# Substitutions in an Antibody Fv Against a Campylobacterales Transcriptional Regulator

The target was a transcriptional regulator from Campylobacterales.

Target sequence: MQYLDCSKTQNIVKSTCQELGITQKELAEQLDVPQSTVSGWAKGDIPKMTKLALELMLENKSLKHKLQIFKEAHKIASEL

Starting Fv, with heavy (HC) and light (LC) chains each numbered sequentially: VH: EVQLVESGGGLVQPGGSLRLSCAASGFSISLAELHWVRQAPGKGLEWVAYISDGSIVTYYADSVKGRFTISADTSKNTAYLQMNSLRAEDTAVYYCAREFIFIGSSVLRYWGQGTLVTVSS VL: DIQMTQSPSSLSASVGDRVTITCRASQSIDNLLAWYQQKPGKAPKLLIYSASRLQSGVPSRFSGSRSGTDFTLTISSLQPEDFATYYCQQSRSDLWTFGQGTKVEIK

Predicted structure:
């Protein structure tokens, strides 16, 4: 009955889609894989390399945000 | 289903102001990057403005910088384009578009239907 | 700013013709080039991303290619629904720019 405790183990496919603000279909398009493949990953059968790829996508978004903050701070400083 | 619906276009005098709205559904604008793109009658597409997810950074085309302001209200899931000091050359259909990222490439995949702004003396 | 120069500005063609549209970037943009199709009264529609990748649902008669800063959209056999205006767009810089557009008309 391990499926009854799903609230404590968030699926990385679901959390990646939620964090990026996209659907699983859109995630499939971003990764250039069939939608059925992503559906399979969402069911818990995710390859190690795929899990790493999803984690790197989230890290890339985080780094993009940090770079945007840095650029905005530089812009403000140059306008003083 | 991702949808973007622009509103607030109309007829306005030169020097006037107008605020366009872009109501989003099917996604949270706080997690999206949004653009305004305009098209003057019979002319090509012109990129106008950008707002990052979380509204951290905005960029503007030189032709509108200082006069237009892009913003977002996450509680209404709506983005805005405040247009001040309007000129005849600002007459265009204004599209709201959502950025989508393919690996290594950002594009405008989702577009609204557009709203017409006419600046006429 | 990165300028995108599209050519031709318009062309006339018949159904079944091979159509080629070019776009030149004023500086390197890697493969960060998209192609859009726009029909009168409609919003643009994404066709090609990353210079050569087809968006889902786009017919295989559309293809894109890159040679340095020169980019090409090809329609291998023009169909009646392909009469439209086509735009390239670069996303390499923070300030995005479109080409001027190419209107494809029925001969």
């Amino acid at each position: 009955m391990q499926y009854l405790d799903c609230s404590k183990t968030q699926n990385i496919v679901k959390s990646t889609c939620q964090e990026l603000g996209i659907t699983q279909k859109e995630l499939a398009e971003q990764l250039d894989v069939p939608q059925s493949t992503v559906s399979g990953w969402a069911k818990g059968d995710i390859p190690k390399m795929t899990k790493l790829a999803l984690e790197l996508m989230l890290e890339n978004k985080s780094l993009k945000h940090k770079l945007q903050i840095f650029k905005e701070a530089h812009k403000i400083a140059s306008e003083l | 289903e991702v949808q973007l619906v622009e509103s607030g276009g109309g007829l306005v005098q030169p020097g006037g102001s107008l605020r366009l709205s872009c109501a989003a559904s099917g996604f949270s604008i706080s997690l999206a990057e949004l653009h305004w793109v305009r098209q003057a009658p019979g002319k090509g597409l012109e990129w106008v403005a950008y707002i990052s997810d979380g509204s951290i950074v905005t960029y503007y085309a030189d032709s509108v910088k200082g006069r237009f302001t892009i913003s977002a209200d996450t509680s209404k899931n709506t983005a805005y384009l405040q247009m001040n000091s309007l000129r005849a050359e600002d007459t265009a259909v204004y599209y709201c578009a959502r950025e989508f990222i393919f690996i290594g490439s950002s594009v405008l995949r989702y577009w609204g239907q557009g709203t017409l702004v006419t600046v006429s003396s | 700013d990165i300028q995108m120069t599209q050519s031709p500005s318009s062309l006339s063609a018949s159904v079944g013709d091979r159509v080629t549209i070019t776009c030149r970037a004023s500086q390197s943009i890697d493969n960060l080039l998209a192609w859009y199709q726009q029909k009168p009264g409609k919003a643009p529609k994404l066709l090609i991303y990353s210079a050569s990748r087809l968006q889902s649902g786009v017919p295989s008669r559309f293809s894109g290619s890159r040679s340095g800063t020169d980019f090409t959209l090809t329609i291998s056999s023009l169909q009646p629904e392909d009469f439209a205006t086509y735009y390239c767009q670069q996303s390499r810089s923070d300030l995005w720019t479109f080409g001027q557009g190419t209107k494809v008309e029925i001969k």

All structures and outcomes here came from prediction rather than measurement.

## Trial 1: HC Asp53Arg

HC Asp53, in CDR-H2, formed a salt bridge with target Lys61. With arginine there, predicted affinity was far lower than that of the starting design, which remained the current lead. No reliable pose emerged, plausibly because a positive charge now faced the lysine.

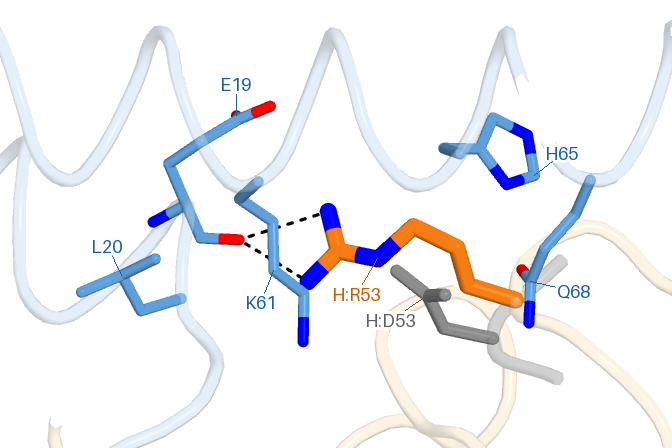
HC Asp53Arg near target Lys61 and His65, with the old side chain gray, the new one orange and target residues blue. In every panel, a dashed line is a polar contact in that particular model; the text goes by what most predictions agree on, which may be fewer bonds.

## Trial 2: HC Leu31Ile

HC Leu31, in CDR-H1, rested against Gly21 in a target loop. The isoleucine variant was predicted to underperform the current lead by a wide margin. It could not be placed confidently; branching nearer the backbone may have fitted this site poorly.

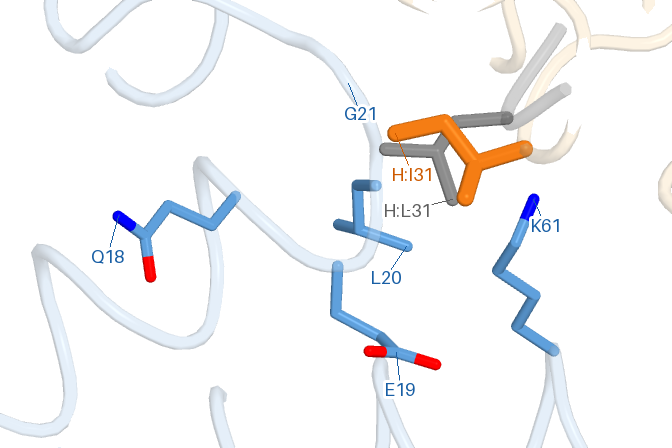
HC Leu31Ile near target Leu20 and Gly21.

## Trial 3: HC Ile103Asn/LC Asp94Ser

HC Ile103 (CDR-H3) packed against target Gln30, and LC Asp94 (CDR-L3) paired with target Lys71. The double variant was expected to bind much less strongly. Its pose was uncertain, and the effects of removing a hydrophobic side chain and a charge could not be separated.

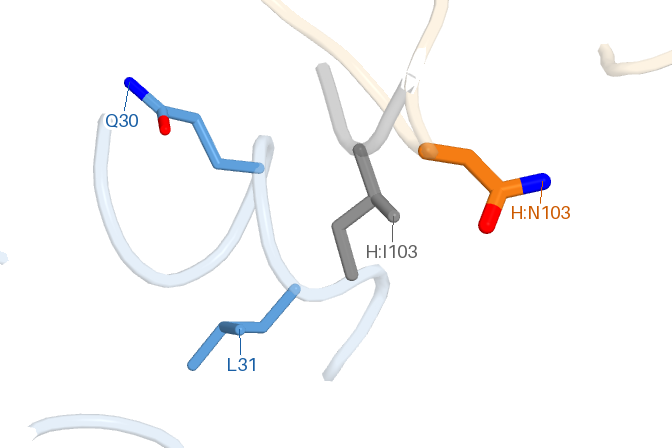
HC Ile103Asn near target Gln30 and Leu31.

## Trial 4: HC Glu33Asp

HC Glu33, in CDR-H1, formed a salt bridge with target Lys64. Shortening it to aspartate was a predicted improvement, and the variant became the current lead.

HC Asp33 kept the bridge, while HC Asp53 replaced HC Glu99 as another partner of that lysine and HC Ile56 gained packing against target Gln68. The shorter acid may have let CDR-H2 settle closer to the helix.

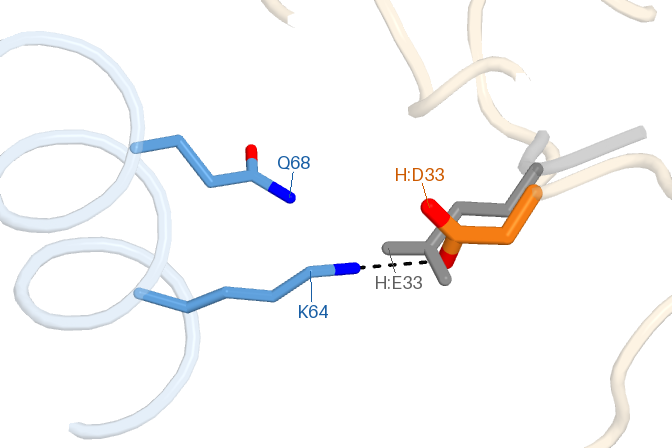
HC Glu33Asp near target Lys64 and Gln68.

## Trial 5: HC Val57Gly/Ile101Ala

HC Val57 (CDR-H2) lay against target Gln68, and the backbone of HC Ile101 (CDR-H3) hydrogen-bonded to target Gln30. With both side chains trimmed, predicted binding went down.

HC Ala101 kept the backbone bond, but HC Gly57 only grazed target Glu72, and HC Asp53 lost target Lys64. Reduced packing was a plausible cause, although neither substitution was isolated.

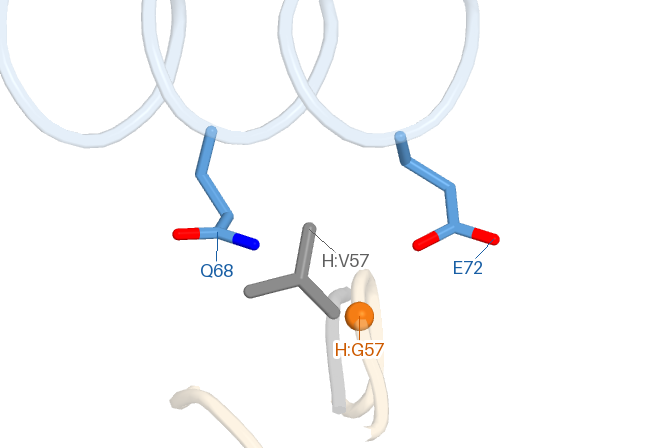
HC Val57Gly near target Gln68 and Glu72.

## Trial 6: HC Asp53Leu

In the current lead, HC Asp53 bridged target Lys61 and Lys64 and hydrogen-bonded to target His65. Leucine greatly lowered the computed affinity.

It made no lasting contact, and the pose shifted, costing HC Leu31 and Ile56 packing. New hydrogen bonds elsewhere apparently could not replace a carboxylate beside the lysines.

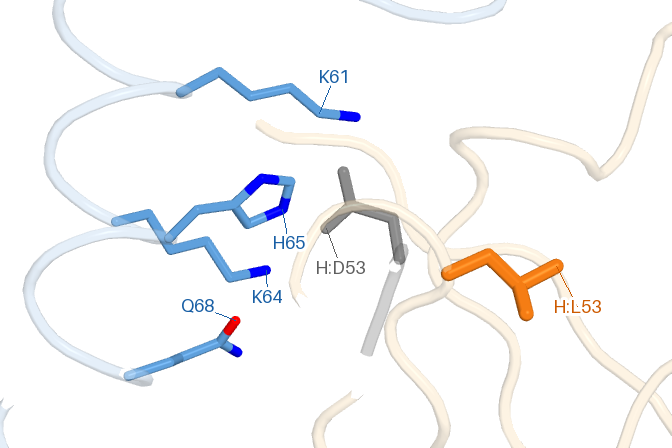
HC Asp53Leu near target Lys61, Lys64 and His65.

## Trial 7: HC Thr58Ile

HC Thr58, in CDR-H2, had no persistent target contact. With isoleucine, predicted affinity was lower than the current lead's. The new residue made no steady contact either, yet salt bridges from HC Asp53 to target Lys64 and LC Arg53 to target Asp32 disappeared, suggesting an indirect effect.

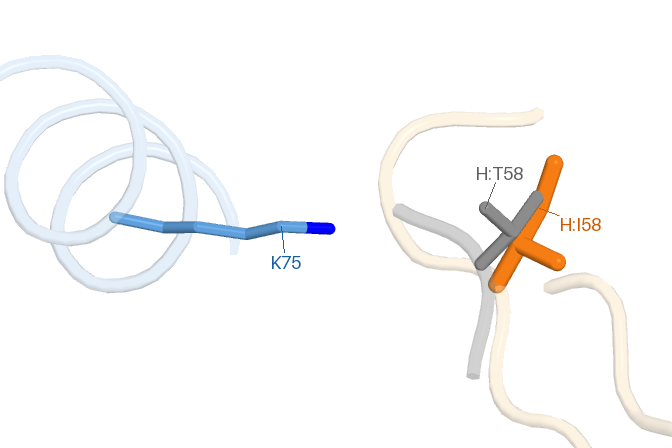
HC Thr58Ile near target Lys75.

## Trial 8: HC Ile56Asn/Ile101Leu

HC Ile56 (CDR-H2) packed against target His65, Gln68 and Ile69, while HC Ile101 made its backbone bond to target Gln30. The pair of substitutions was predicted to underperform the current lead severely. No dependable pose resulted. Asparagine may have suited the packing site poorly, but the leucine could also have contributed.

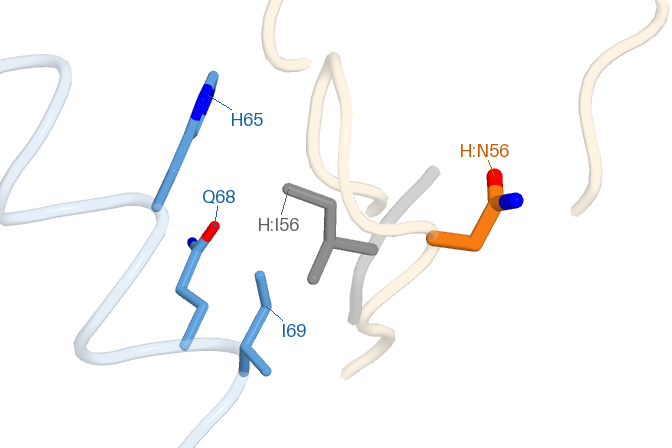
HC Ile56Asn near target His65, Gln68 and Ile69.

## Trial 9: HC Glu99Phe

HC Glu99, in CDR-H3, no longer held a steady target contact. The phenylalanine variant was expected to bind less strongly. The ring merely brushed target Lys64, and LC Arg53 lost its salt bridge despite added CDR-H3 packing. An acid may have suited the lysine's surroundings even without pairing directly.

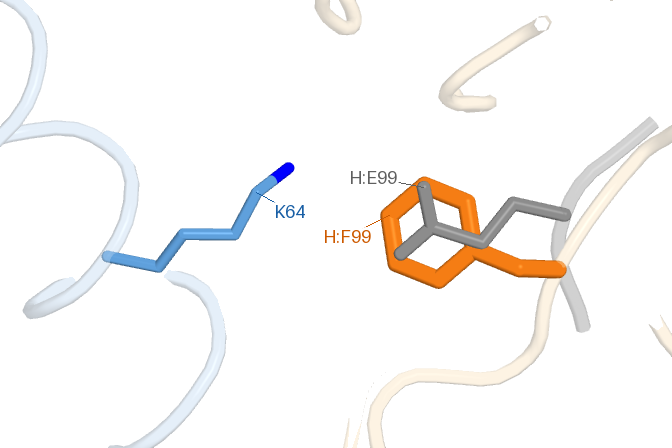
HC Glu99Phe near target Lys64.

## Trial 10: HC Leu31Asn/Arg109Glu

HC Leu31 touched target Gly21, and HC Arg109 (CDR-H3) formed a salt bridge with target Glu29. Together, the substitutions were a predicted impairment.

HC Asn31 gained hydrogen bonds, including one to the backbone of target Glu19. HC Glu109 bonded to target Gln30 but sat near target Glu26, and polar contacts elsewhere were lost. Repulsion between the acids was a likely contributor, though it was not tested alone.

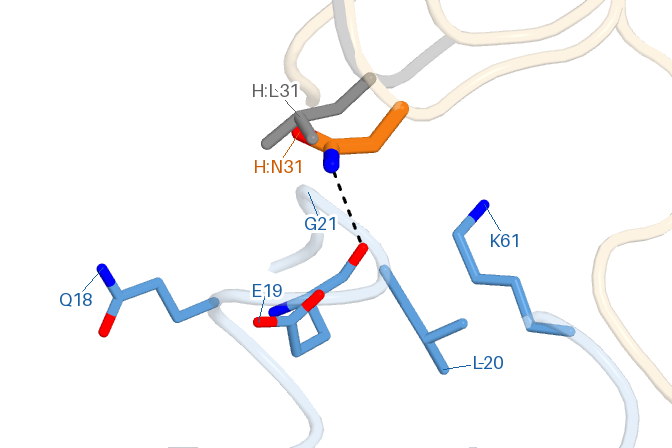
HC Leu31Asn near target Glu19, Leu20 and Gly21.

## Trial 11: HC Asp53Gln/Thr58Glu

HC Asp53 engaged target Lys61, Lys64 and His65, whereas HC Thr58 had no stable partner. With both replaced, predicted binding went sharply down.

HC Gln53 offered only a hydrogen bond to target Lys61, HC Glu58 remained unengaged, and HC Lys65 approached the like-charged target Lys75. Losing the charge at position 53 would fit earlier trials, but either substitution could have mattered.

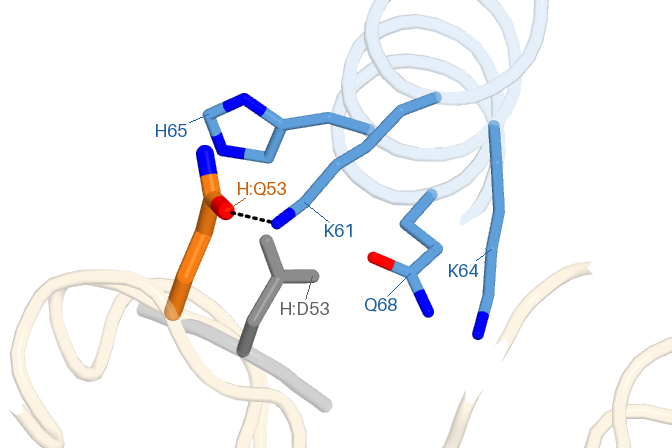
HC Asp53Gln near target Lys61, Lys64 and His65.

## Trial 12: HC Ile56Tyr

HC Ile56 sat against target His65, Gln68 and Ile69. Tyrosine lowered the modelled affinity relative to the current lead. It retained the histidine and isoleucine contacts but lost the glutamine, suggesting that a compact aliphatic group fitted this helical surface better.

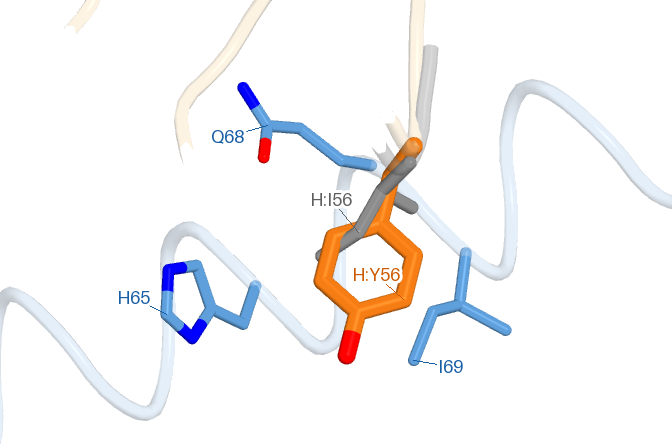
HC Ile56Tyr near target His65, Gln68 and Ile69.

## Trial 13: HC Tyr59Trp

HC Tyr59, in CDR-H2, made only glancing contact with target Lys71. With tryptophan, predicted affinity was lower. The larger ring touched that lysine just as lightly, and HC Tyr110 gained packing against target Glu26, so the contacts did not explain the decline.

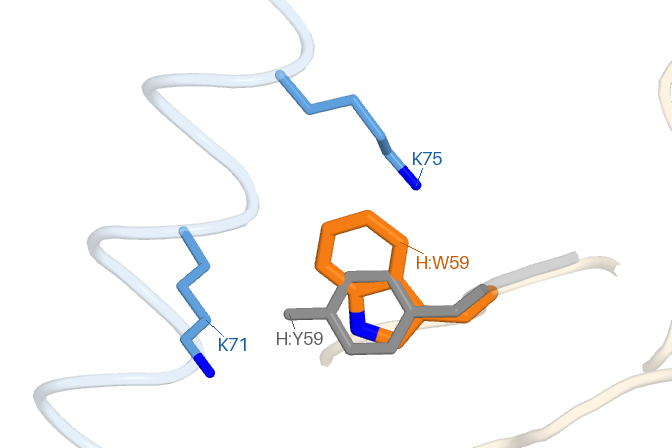
HC Tyr59Trp near target Lys71 and Lys75.

## Trial 14: HC Ile103Asn/LC Gln55Leu

HC Ile103 now only skimmed target Leu31, and LC Gln55 (CDR-L2) had no regular target contact. The double variant was predicted to outperform the current lead, and both substitutions were carried forward.

HC Asn103 made no steady contact, but LC Leu55 packed against target Glu29, and HC Phe100, Phe102 and Arg109 all gained packing. Leucine may have helped by covering the glutamate's aliphatic stem, although its effect was not isolated. Since HC Ile103Asn was tolerated here, LC Asp94Ser became the likelier culprit in trial 3, albeit in a different background.

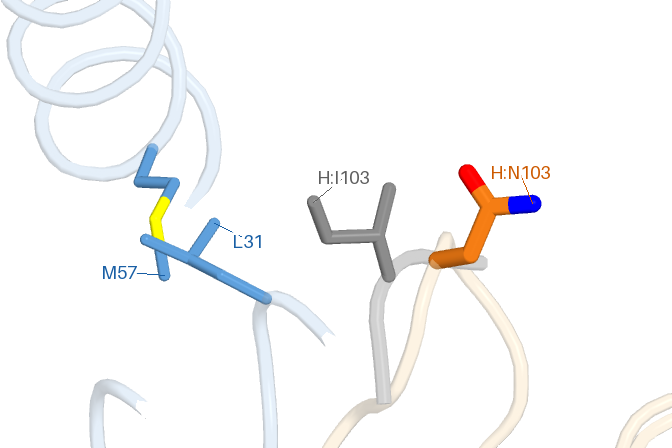
HC Ile103Asn near target Leu31 and Met57.

## Trial 15: HC Val57Tyr

HC Val57 packed only against target Gln68. The tyrosine variant was expected to bind more strongly and became the current lead.

Its ring reached along the helix across target Gln68, Lys71 and Glu72. New hydrogen bonds joined HC Ser52 to target Gln68 and HC Thr58 to target Lys75. These gains apparently outweighed the lost bridge between HC Asp53 and target Lys64.

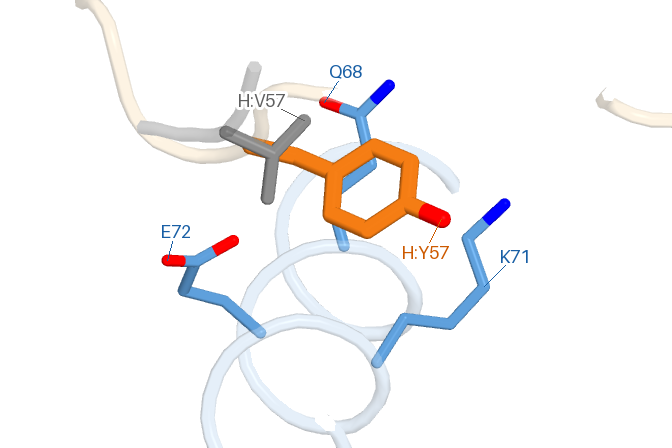
HC Val57Tyr near target Gln68, Lys71 and Glu72.

## Trial 16: HC Asp53Asn

HC Asp53 still paired with target Lys61 and hydrogen-bonded to target His65. Asparagine was a large predicted impairment, and no trustworthy pose was found. Because the amide nearly matches aspartate in size and shape, this was the clearest hint that the site depended on negative charge.

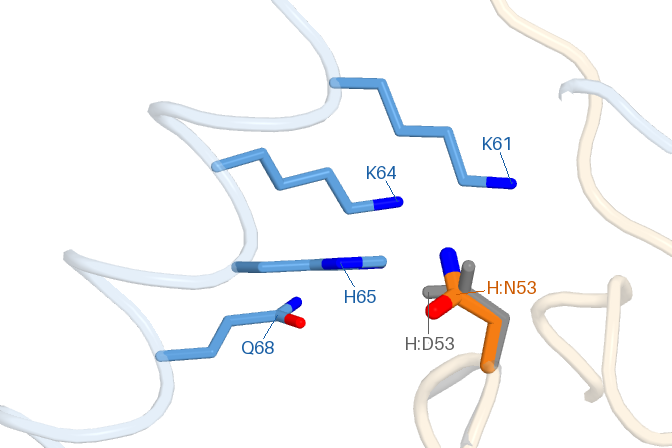
HC Asp53Asn, superimposed on the earlier design's pose, near target Lys61, Lys64 and His65.

## Trial 17: HC Tyr57Leu

HC Tyr57 covered target Gln68, Lys71 and Glu72. With leucine, predicted binding went down, so tyrosine stayed. Leucine reached the same residues, but HC Ser52 now packed against target Gln68 without hydrogen-bonding. The broad ring may have seated the loop better.

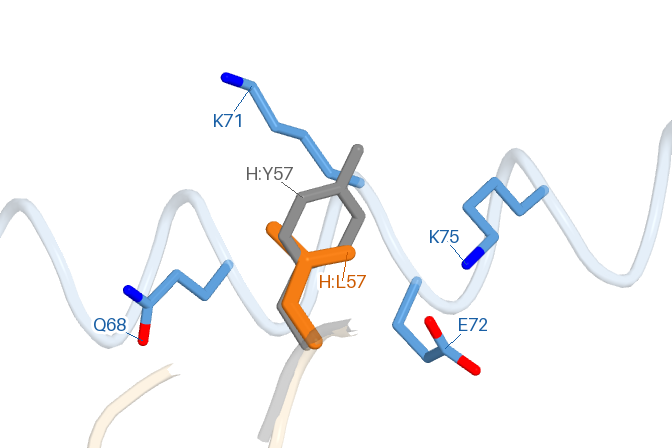
HC Tyr57Leu near target Gln68, Lys71 and Glu72.

## The final design and the target's preferences

The best design carried HC Glu33Asp/Val57Tyr/Ile103Asn and LC Gln55Leu. It had a confidently modelled interface and was predicted to be far better than the start.

Final sequence: VH: EVQLVESGGGLVQPGGSLRLSCAASGFSISLADLHWVRQAPGKGLEWVAYISDGSIYTYYADSVKGRFTISADTSKNTAYLQMNSLRAEDTAVYYCAREFIFNGSSVLRYWGQGTLVTVSS VL: DIQMTQSPSSLSASVGDRVTITCRASQSIDNLLAWYQQKPGKAPKLLIYSASRLLSGVPSRFSGSRSGTDFTLTISSLQPEDFATYYCQQSRSDLWTFGQGTKVEIK

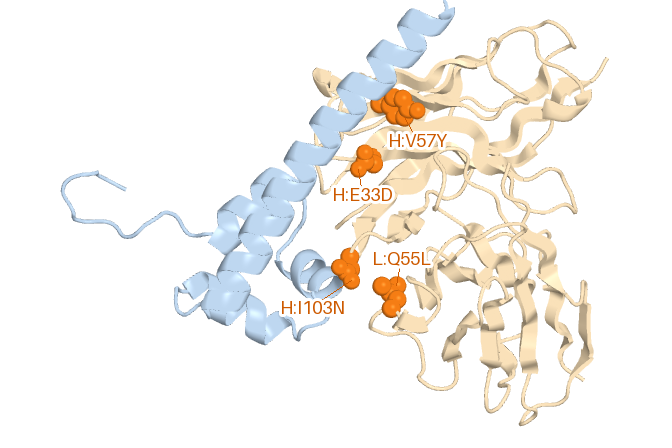
The final complex, with the target pale blue, the binder pale orange and side chains differing from the start as orange spheres.

Along the target's lysine-rich helical stretch, the predictions favored short acids: aspartate at HC 53 facing Lys61 above all, and at HC 33 facing Lys64. The acid at LC 94, facing target Lys71, also seemed worth keeping. Packing was best with a compact aliphatic residue at HC 56 and tyrosine at HC 57, supported by hydrogen bonds from HC Tyr50, Ser52 and Thr58.

Against the acidic patch of target Glu26, Glu29 and Asp32, the favored design combined positive charges at HC 109 and LC 53 with hydrophobic packing from HC Phe100, HC Phe102 and LC Leu55. Leucine at HC 31 suited the loop at target Gly21.

The predictions disfavored neutralizing or reversing HC Asp53, isoleucine at HC 31 or 58, larger aromatic residues at HC 56, 59 or 99, and, less certainly, an acid at HC 109.